The surface this binder covers on its target, a rhodanese domain-containing protein from Bacilli, is made mostly of helices and loops, with a little strand at one side. It mixes arginines, acidic residues and serines with hydrophobic patches.

Target sequence: MKEITAREVQERLEAGKLLNLIDVREQEEVAEAHIEGIIHIPLSELQDRIGVLDKNKEYILVCRSSARSGNAASYLESIGFQATNMVGGMLVWKGKTVKNF

Starting minibinder, 77 residues: DERAEMERELQQFVDFLKNQGRPLSPEEQARAMRRFLEQMARDEPELLANNAEAMKEFFKRHGMSEEALRAFDEFMR

Predicted complex (target, then binder):
Amino acid sequence: MKEITAREVQERLEAGKLLNLIDVREQEEVAEAHIEGIIHIPLSELQDRIGVLDKNKEYILVCRSSARSGNAASYLESIGFQATNMVGGMLVWKGKTVKNF
Amino acid sequence: DERAEMERELQQFVDFLKNQGRPLSPEEQARAMRRFLEQMARDEPELLANNAEAMKEFFKRHGMSEEALRAFDEFMR
Repeated sequence: MKEITAREVQERLEAGKLLNLIDVREQEEVAEAHIEGIIHIPLSELQDRIGVLDKNKEYILVCRSSARSGNAASYLESIGFQATNMVGGMLVWKGKTVKNF
Repeated sequence: DERAEMERELQQFVDFLKNQGRPLSPEEQARAMRRFLEQMARDEPELLANNAEAMKEFFKRHGMSEEALRAFDEFMR
């Protein structure tokens, strides 16, 4: 399973790179603080909403740590998506967050 | 609180396993369990250490296979 650190994700975003982040946390967690521009798909809904994803894109999976997002990434990889797990998750995130709700 | 946070995480994981479009085999559940625990131990070792018995009880109550529960026990040894 491919992995990327939260710091590297932050650096890429700050450099203006286009990233496709999927946050698999519950709505309540995302509402408190999340990375701007994420695709929010709660982990339990991932299979139901897979049709909104593009196999030509690389996705970086995010949760609070990396336990939920790691299983999400493994699942997506098993069905042909390019998926990378963000190690440490939001617990170690030092970049900008937004609060919407 | 720590217990509520843990149970939210566990519930999402259990729901994810149940929503795969088909029932997962006990072996598939065990592999997912080992992956989940490895990553939790890396990122939240205190949550896992402080709540191991409660976590196993949660998984058992929510119908994880005997093979997955054995994987839990093996990981925690």

The binder's first helix faces target E26, L43, R68 and Y75, and the loop after it reaches target Q47 and D48. Its second helix crosses target S65, S66 and A67. All structures and effects here come from computational prediction, and none has been measured. Each round mutates the best design so far, called the template, and is judged against it.

Round 1 is F36->A, and its predicted effect is negative. In the template, this helix 2 phenylalanine rests against target A67. With alanine there, the binder cannot be placed on the target with confidence. A target side chain as small as A67 probably needs a large partner to fill the space above it. F36 stays.

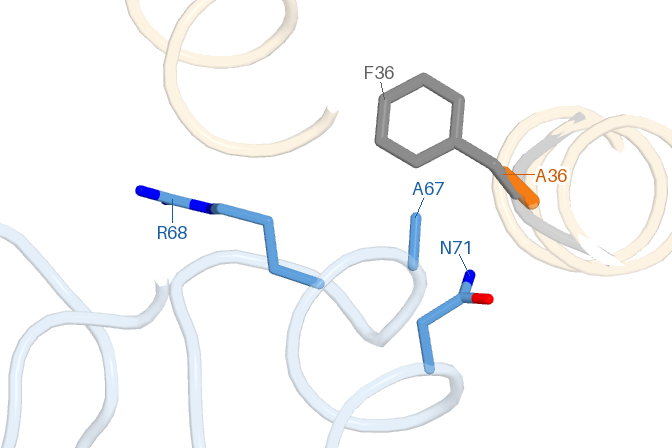
F36->A near target A67, R68 and N71, with the old side chain in gray, the new one in orange and target residues in blue. Only one of the repeated predictions is pictured each time, with dashes for its possible hydrogen bonds; the description keeps to bonds found in a majority of the models.

Round 2, D43->Y, has a positive predicted effect. The helix 2 aspartate touches target S65 and hydrogen bonds to S66, whereas the tyrosine lies against target V87 and G88. Elsewhere, the backbone of binder A32 gains a hydrogen bond to target N71, and binder E5 no longer sits near the like-charged target E29. These changes may together outweigh the lost polar contacts. Y43 enters the template.

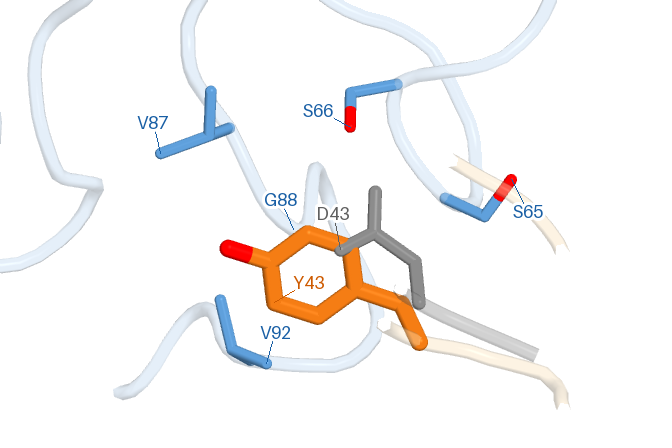
D43->Y beside target S65, S66, V87 and G88.

In round 3, E9->K, the predicted effect is strongly negative. Binder E9, on helix 1, forms a salt bridge with target R68. Lysine would bring a positive charge up to that arginine, and the repulsion is a likely reason why no reliable complex emerges. The template keeps its glutamate.

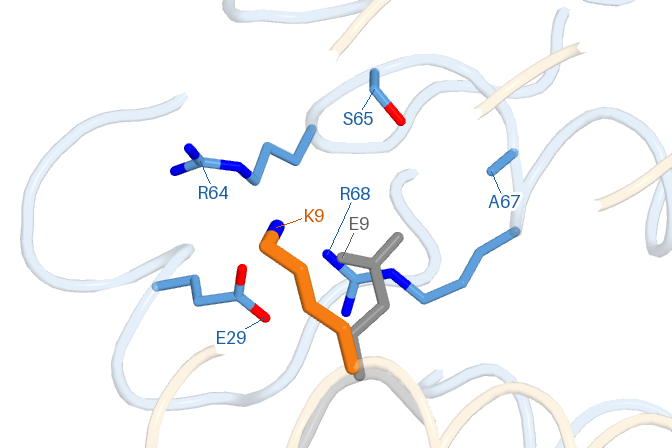
E9->K overlaid on the template's pose, near target E29, R64 and R68.

Round 4 pairs Y43->W with E44->L, for a strongly negative predicted effect. Binder E44, in the loop after helix 2, makes a salt bridge with target R64 and a hydrogen bond to S65. Leucine can supply neither, and tryptophan may crowd target V87 and G88. The variant's placement is uncertain, and neither mutation can be blamed alone. Both are dropped.

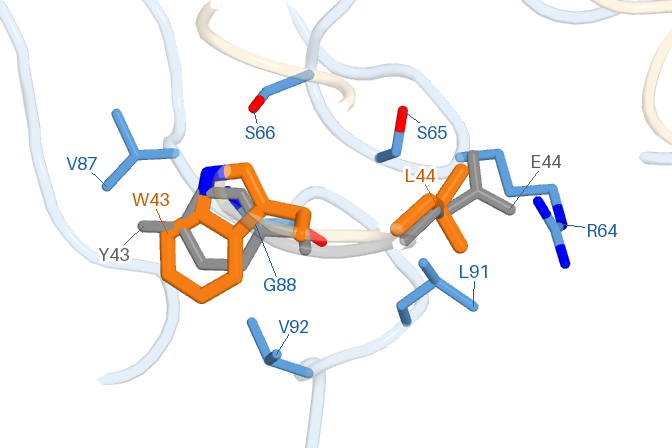
Y43->W and E44->L with target R64, S65, V87, G88 and L91.

Round 5 makes the mutation E44->D, and the predicted effect is positive. The shorter acid keeps the salt bridge to target R64 and the contact with L91, while letting go of S65. Aspartate may hold the same charge in place with less flexibility to lose, though the contacts show no clear gain. The template now carries Y43 and D44.

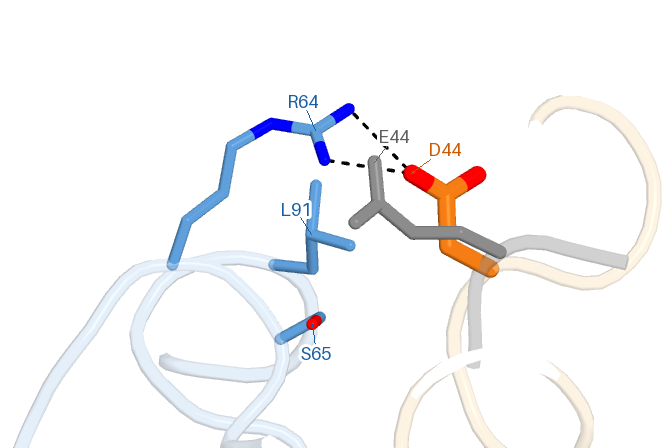
E44->D next to target R64, S65 and L91.

For round 6, Q12->L, the prediction is a negative effect. This helix 1 glutamine hydrogen bonds to target E26, R68 and the backbone of V24. Leucine still touches target E26 and R68 but loses those bonds, along with the contact to target L43. Similar bulk seems a poor substitute for an amide that can both donate and accept hydrogen bonds, and Q12 is retained.

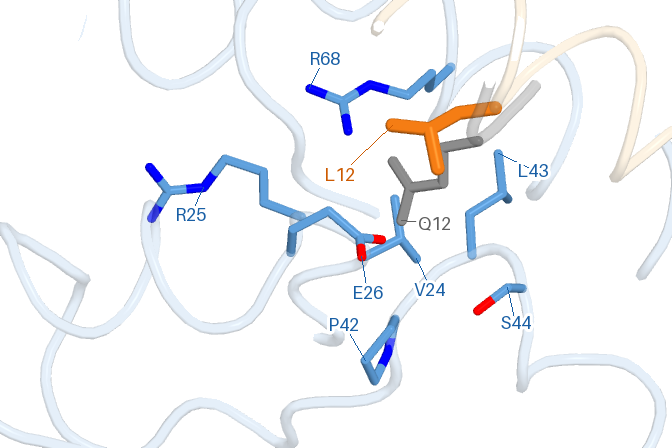
Q12->L among target V24, E26, L43 and R68.

Round 7 applies Y43->D, with a negative predicted effect. The aspartate hydrogen bonds to target S66 and the backbone of G88, and binder R42 gains a salt bridge to target E3. However, the ring's contact with target V87 goes, as does that of binder R35 with target M1. In this background the lost packing may count for more, and Y43 remains.

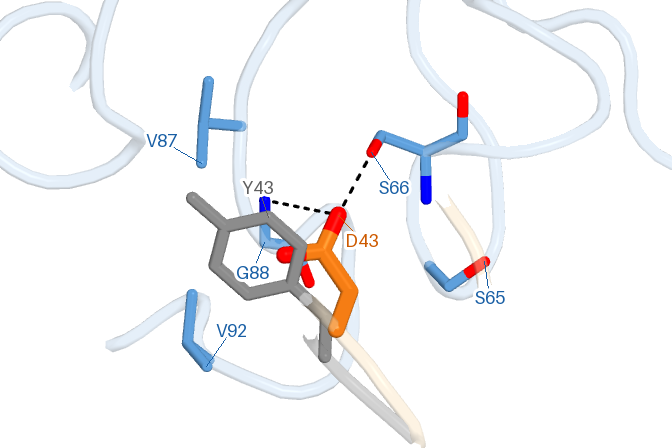
Y43->D against target S65, S66, V87 and G88.

Q39->H, in round 8, comes out negative in the prediction. On helix 2, histidine does what glutamine does, hydrogen bonding to target S66 and lying against S66 and A67. The losses are elsewhere: binder E9 gives up a salt bridge to target R64, and binder R35 leaves target M1. The local contacts do not explain the result. The template is unchanged.

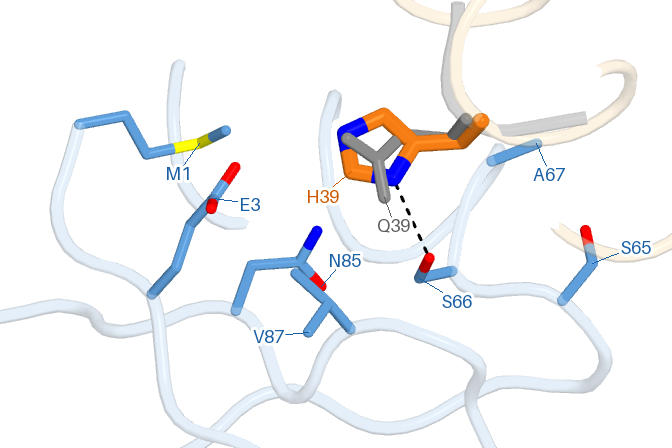
Q39->H with target S66, A67, N85 and V87.

Round 9 is E9->A, and here the predicted effect is strongly negative. In the current template, binder E9 forms salt bridges with target R64 and R68. Alanine removes the charge without adding an opposing one, yet the model still finds no dependable binding arrangement. That suggests the attraction itself matters, beyond simply avoiding repulsion. E9 stays.

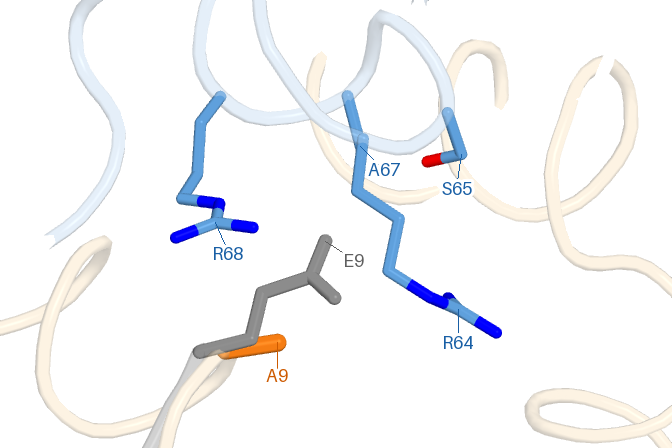
E9->A overlaid on the template's pose, facing target R64 and R68.

Round 10 brings F16->L and a large negative predicted effect. The helix 1 phenylalanine sits among target L43, N71 and Y75. Leucine reaches the same residues, although binder N19 loses its hydrogen bond to target D48. The contacts hardly account for so large a drop, but a flat ring may fill this site more snugly than a smaller, branched side chain. F16 is kept.

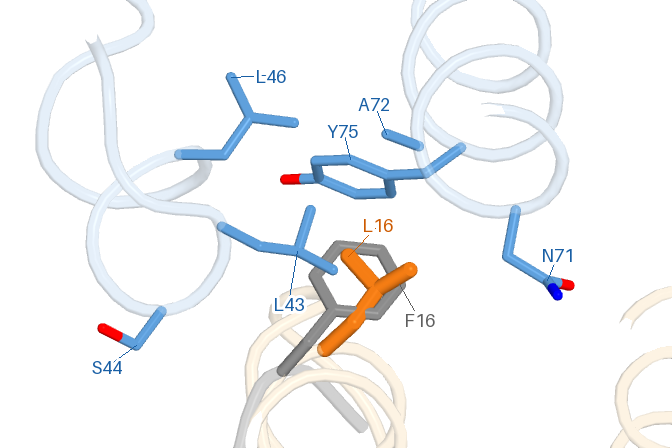
F16->L among target L43, N71 and Y75.

Round 11 combines E5->D with F16->Y, and the predicted effect is strongly negative. Binder E5, on helix 1, has no consistent target contact in the template, while tyrosine at binder position 16 would push a hydroxyl toward the patch around target L43 and Y75. That makes the tyrosine the likelier cause, but the mutations are not separated and the modelled complex is unreliable. Neither is carried forward.

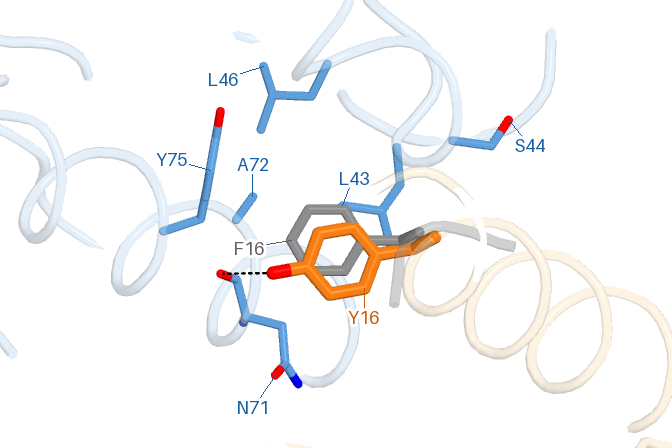
F16->Y near target L43, L46, N71 and Y75.

With Q12->H and F13->D together, round 12 is predicted to have a strongly negative effect. Histidine may be unable to reproduce the glutamine's hydrogen bonds to target V24, E26 and R68. Next door on helix 1, aspartate puts a charge where a ring leans on target N71. Either could explain why the binder has no well-defined position, and both are discarded.

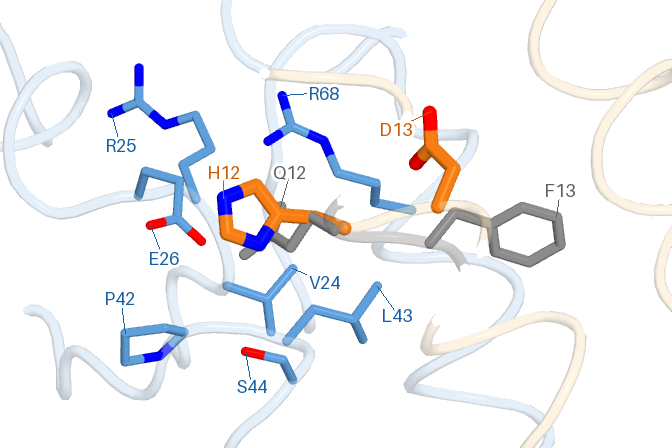
Q12->H and F13->D overlaid on the template's pose, with target V24, E26, L43 and R68.

The mutation in round 13 is N19->K, whose predicted effect is negative. From the loop after helix 1, asparagine hydrogen bonds to target D48 and the backbone of S44. Lysine keeps the backbone bond and forms a salt bridge with target D48. That sounds like an upgrade, but a surface salt bridge may not repay the cost of desolvating and ordering a long side chain. N19 remains.

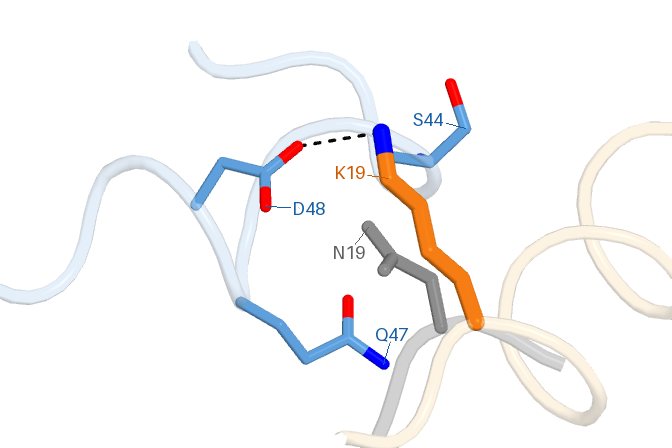
N19->K beside target S44, Q47 and D48.

Round 14, Y43->N, gives a strongly negative predicted effect. Asparagine hydrogen bonds to target S66 and the backbone of S65 and touches G88, but it loses target V87. It has neither tyrosine's broad surface nor aspartate's charge, which may matter, although the contacts leave the size of the drop unexplained. The template keeps Y43.

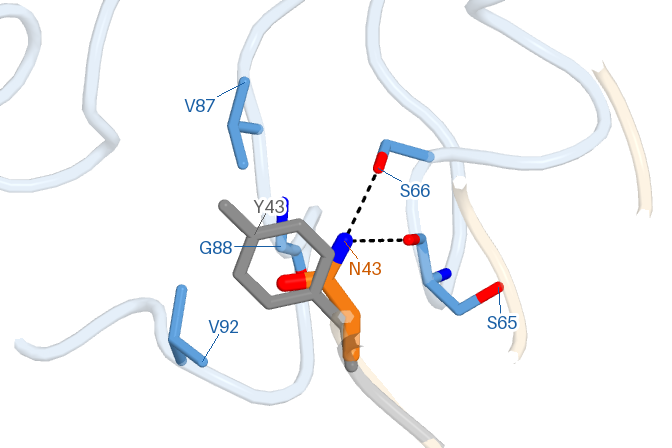
Y43->N near target S65, S66, V87 and G88.

Round 15 joins Q39->H and Y43->D, and the predicted effect is positive. Binder H39 lies against target S66 and A67 without the glutamine's hydrogen bond, while binder D43 bonds to target S66 and the backbone of G88. Binder M40 now reaches target A67, and binder R42 gains a salt bridge to target E3 and a hydrogen bond to S66.

Each mutation alone is negative on this same template, so the benefit belongs to the pair. Perhaps histidine fits better once its neighbours take over the hydrogen bonding to target S66. That is tentative, since much the same network appears in round 7. Both mutations enter the template alongside D44.

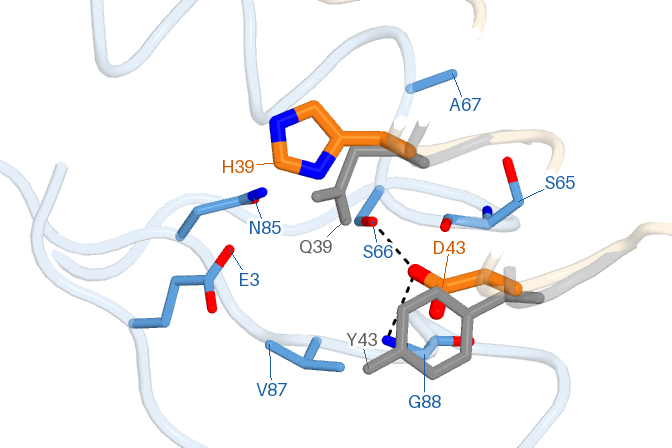
Q39->H and Y43->D with target E3, S65, S66, A67 and G88.

In round 16, F16->Y plus G21->L has a large negative predicted effect. Tyrosine again alters the ring facing target L43, N71 and Y75. Binder G21 hydrogen bonds through its backbone to target Q47, and leucine may resist a loop shape that glycine adopts easily. No trustworthy complex is predicted, and the share of each mutation is unknown. The template stands.

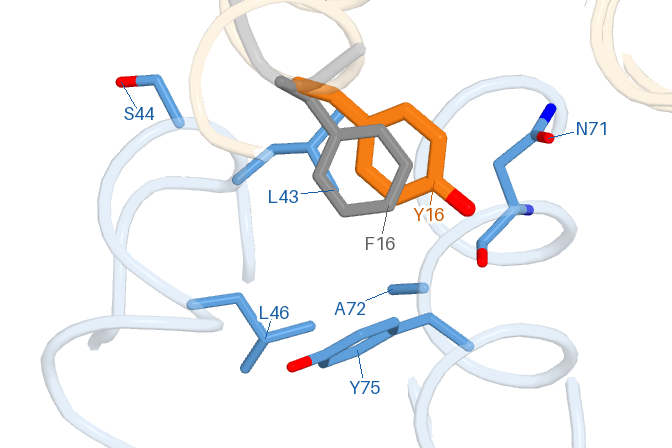
F16->Y overlaid on the template's pose, among target L43, N71 and Y75.

Round 17 couples F36->E with R42->F, and the effect is predicted to be strongly negative. Glutamate would place a charge against the methyl group of target A67. Further along helix 2, phenylalanine cannot replace the arginine's salt bridge to target E3 or its hydrogen bond to S66. Either change or both may leave the binder without a convincing placement, and neither is kept.

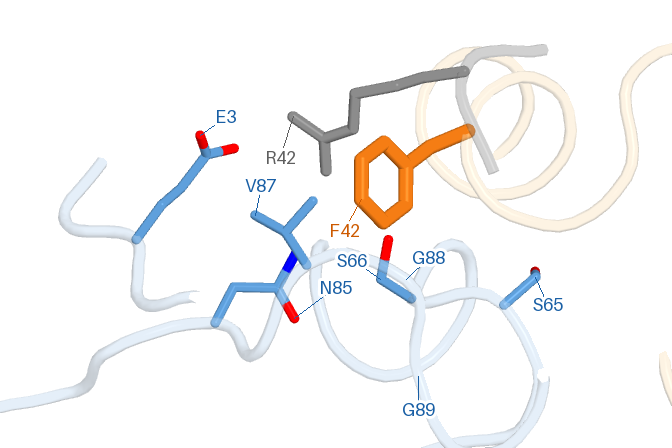
R42->F overlaid on the template's pose, near target E3, S66 and V87.

The best design overall is the one from round 15. It differs from the start only by Q39->H and E44->D, since position 43 has returned to aspartate. The net predicted effect is strongly positive, and the interface is modelled with confidence.

Final sequence: DERAEMERELQQFVDFLKNQGRPLSPEEQARAMRRFLEHMARDDPELLANNAEAMKEFFKRHGMSEEALRAFDEFMR

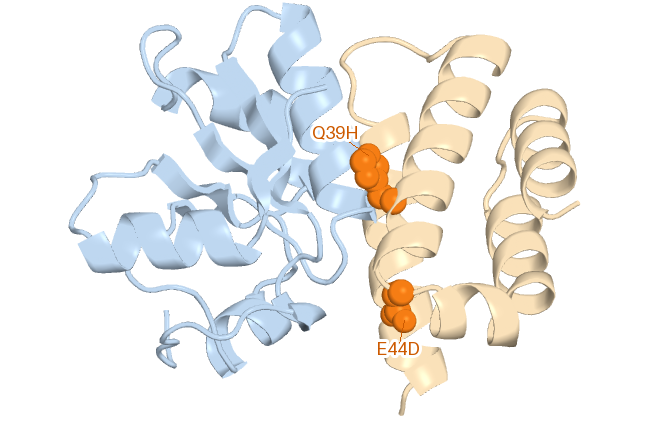
The whole final complex, with the target in pale blue, the binder in pale orange and the side chains that differ from the start as orange spheres.

So what does this target want from a binder? On helix 1, the predictions favor an acid at position 9 to meet target R64 and R68, a glutamine at 12 to hydrogen bond with target V24, E26 and R68, and a phenylalanine at 16 against target L43, N71 and Y75. In the following loop, they prefer asparagine to lysine at 19. Binder F13, G21 and R35 also contact the target, but no round isolates their contributions.

On helix 2, the predictions favor a large hydrophobic side chain such as phenylalanine at 36, over target A67. Binder positions 39 and 43 are best chosen together: glutamine does better with tyrosine, and histidine with aspartate. The latter pairing ranks highest, with binder R42 bridging to target E3. Just past the helix, a short acid at 44 suits target R64.

The changes to avoid, as modelled, are removing or reversing the charge at binder position 9, putting leucine at 12 or 16, shrinking 36 to alanine and placing asparagine at 43. Tyrosine at 16 is also suspect, though it appears only alongside other mutations.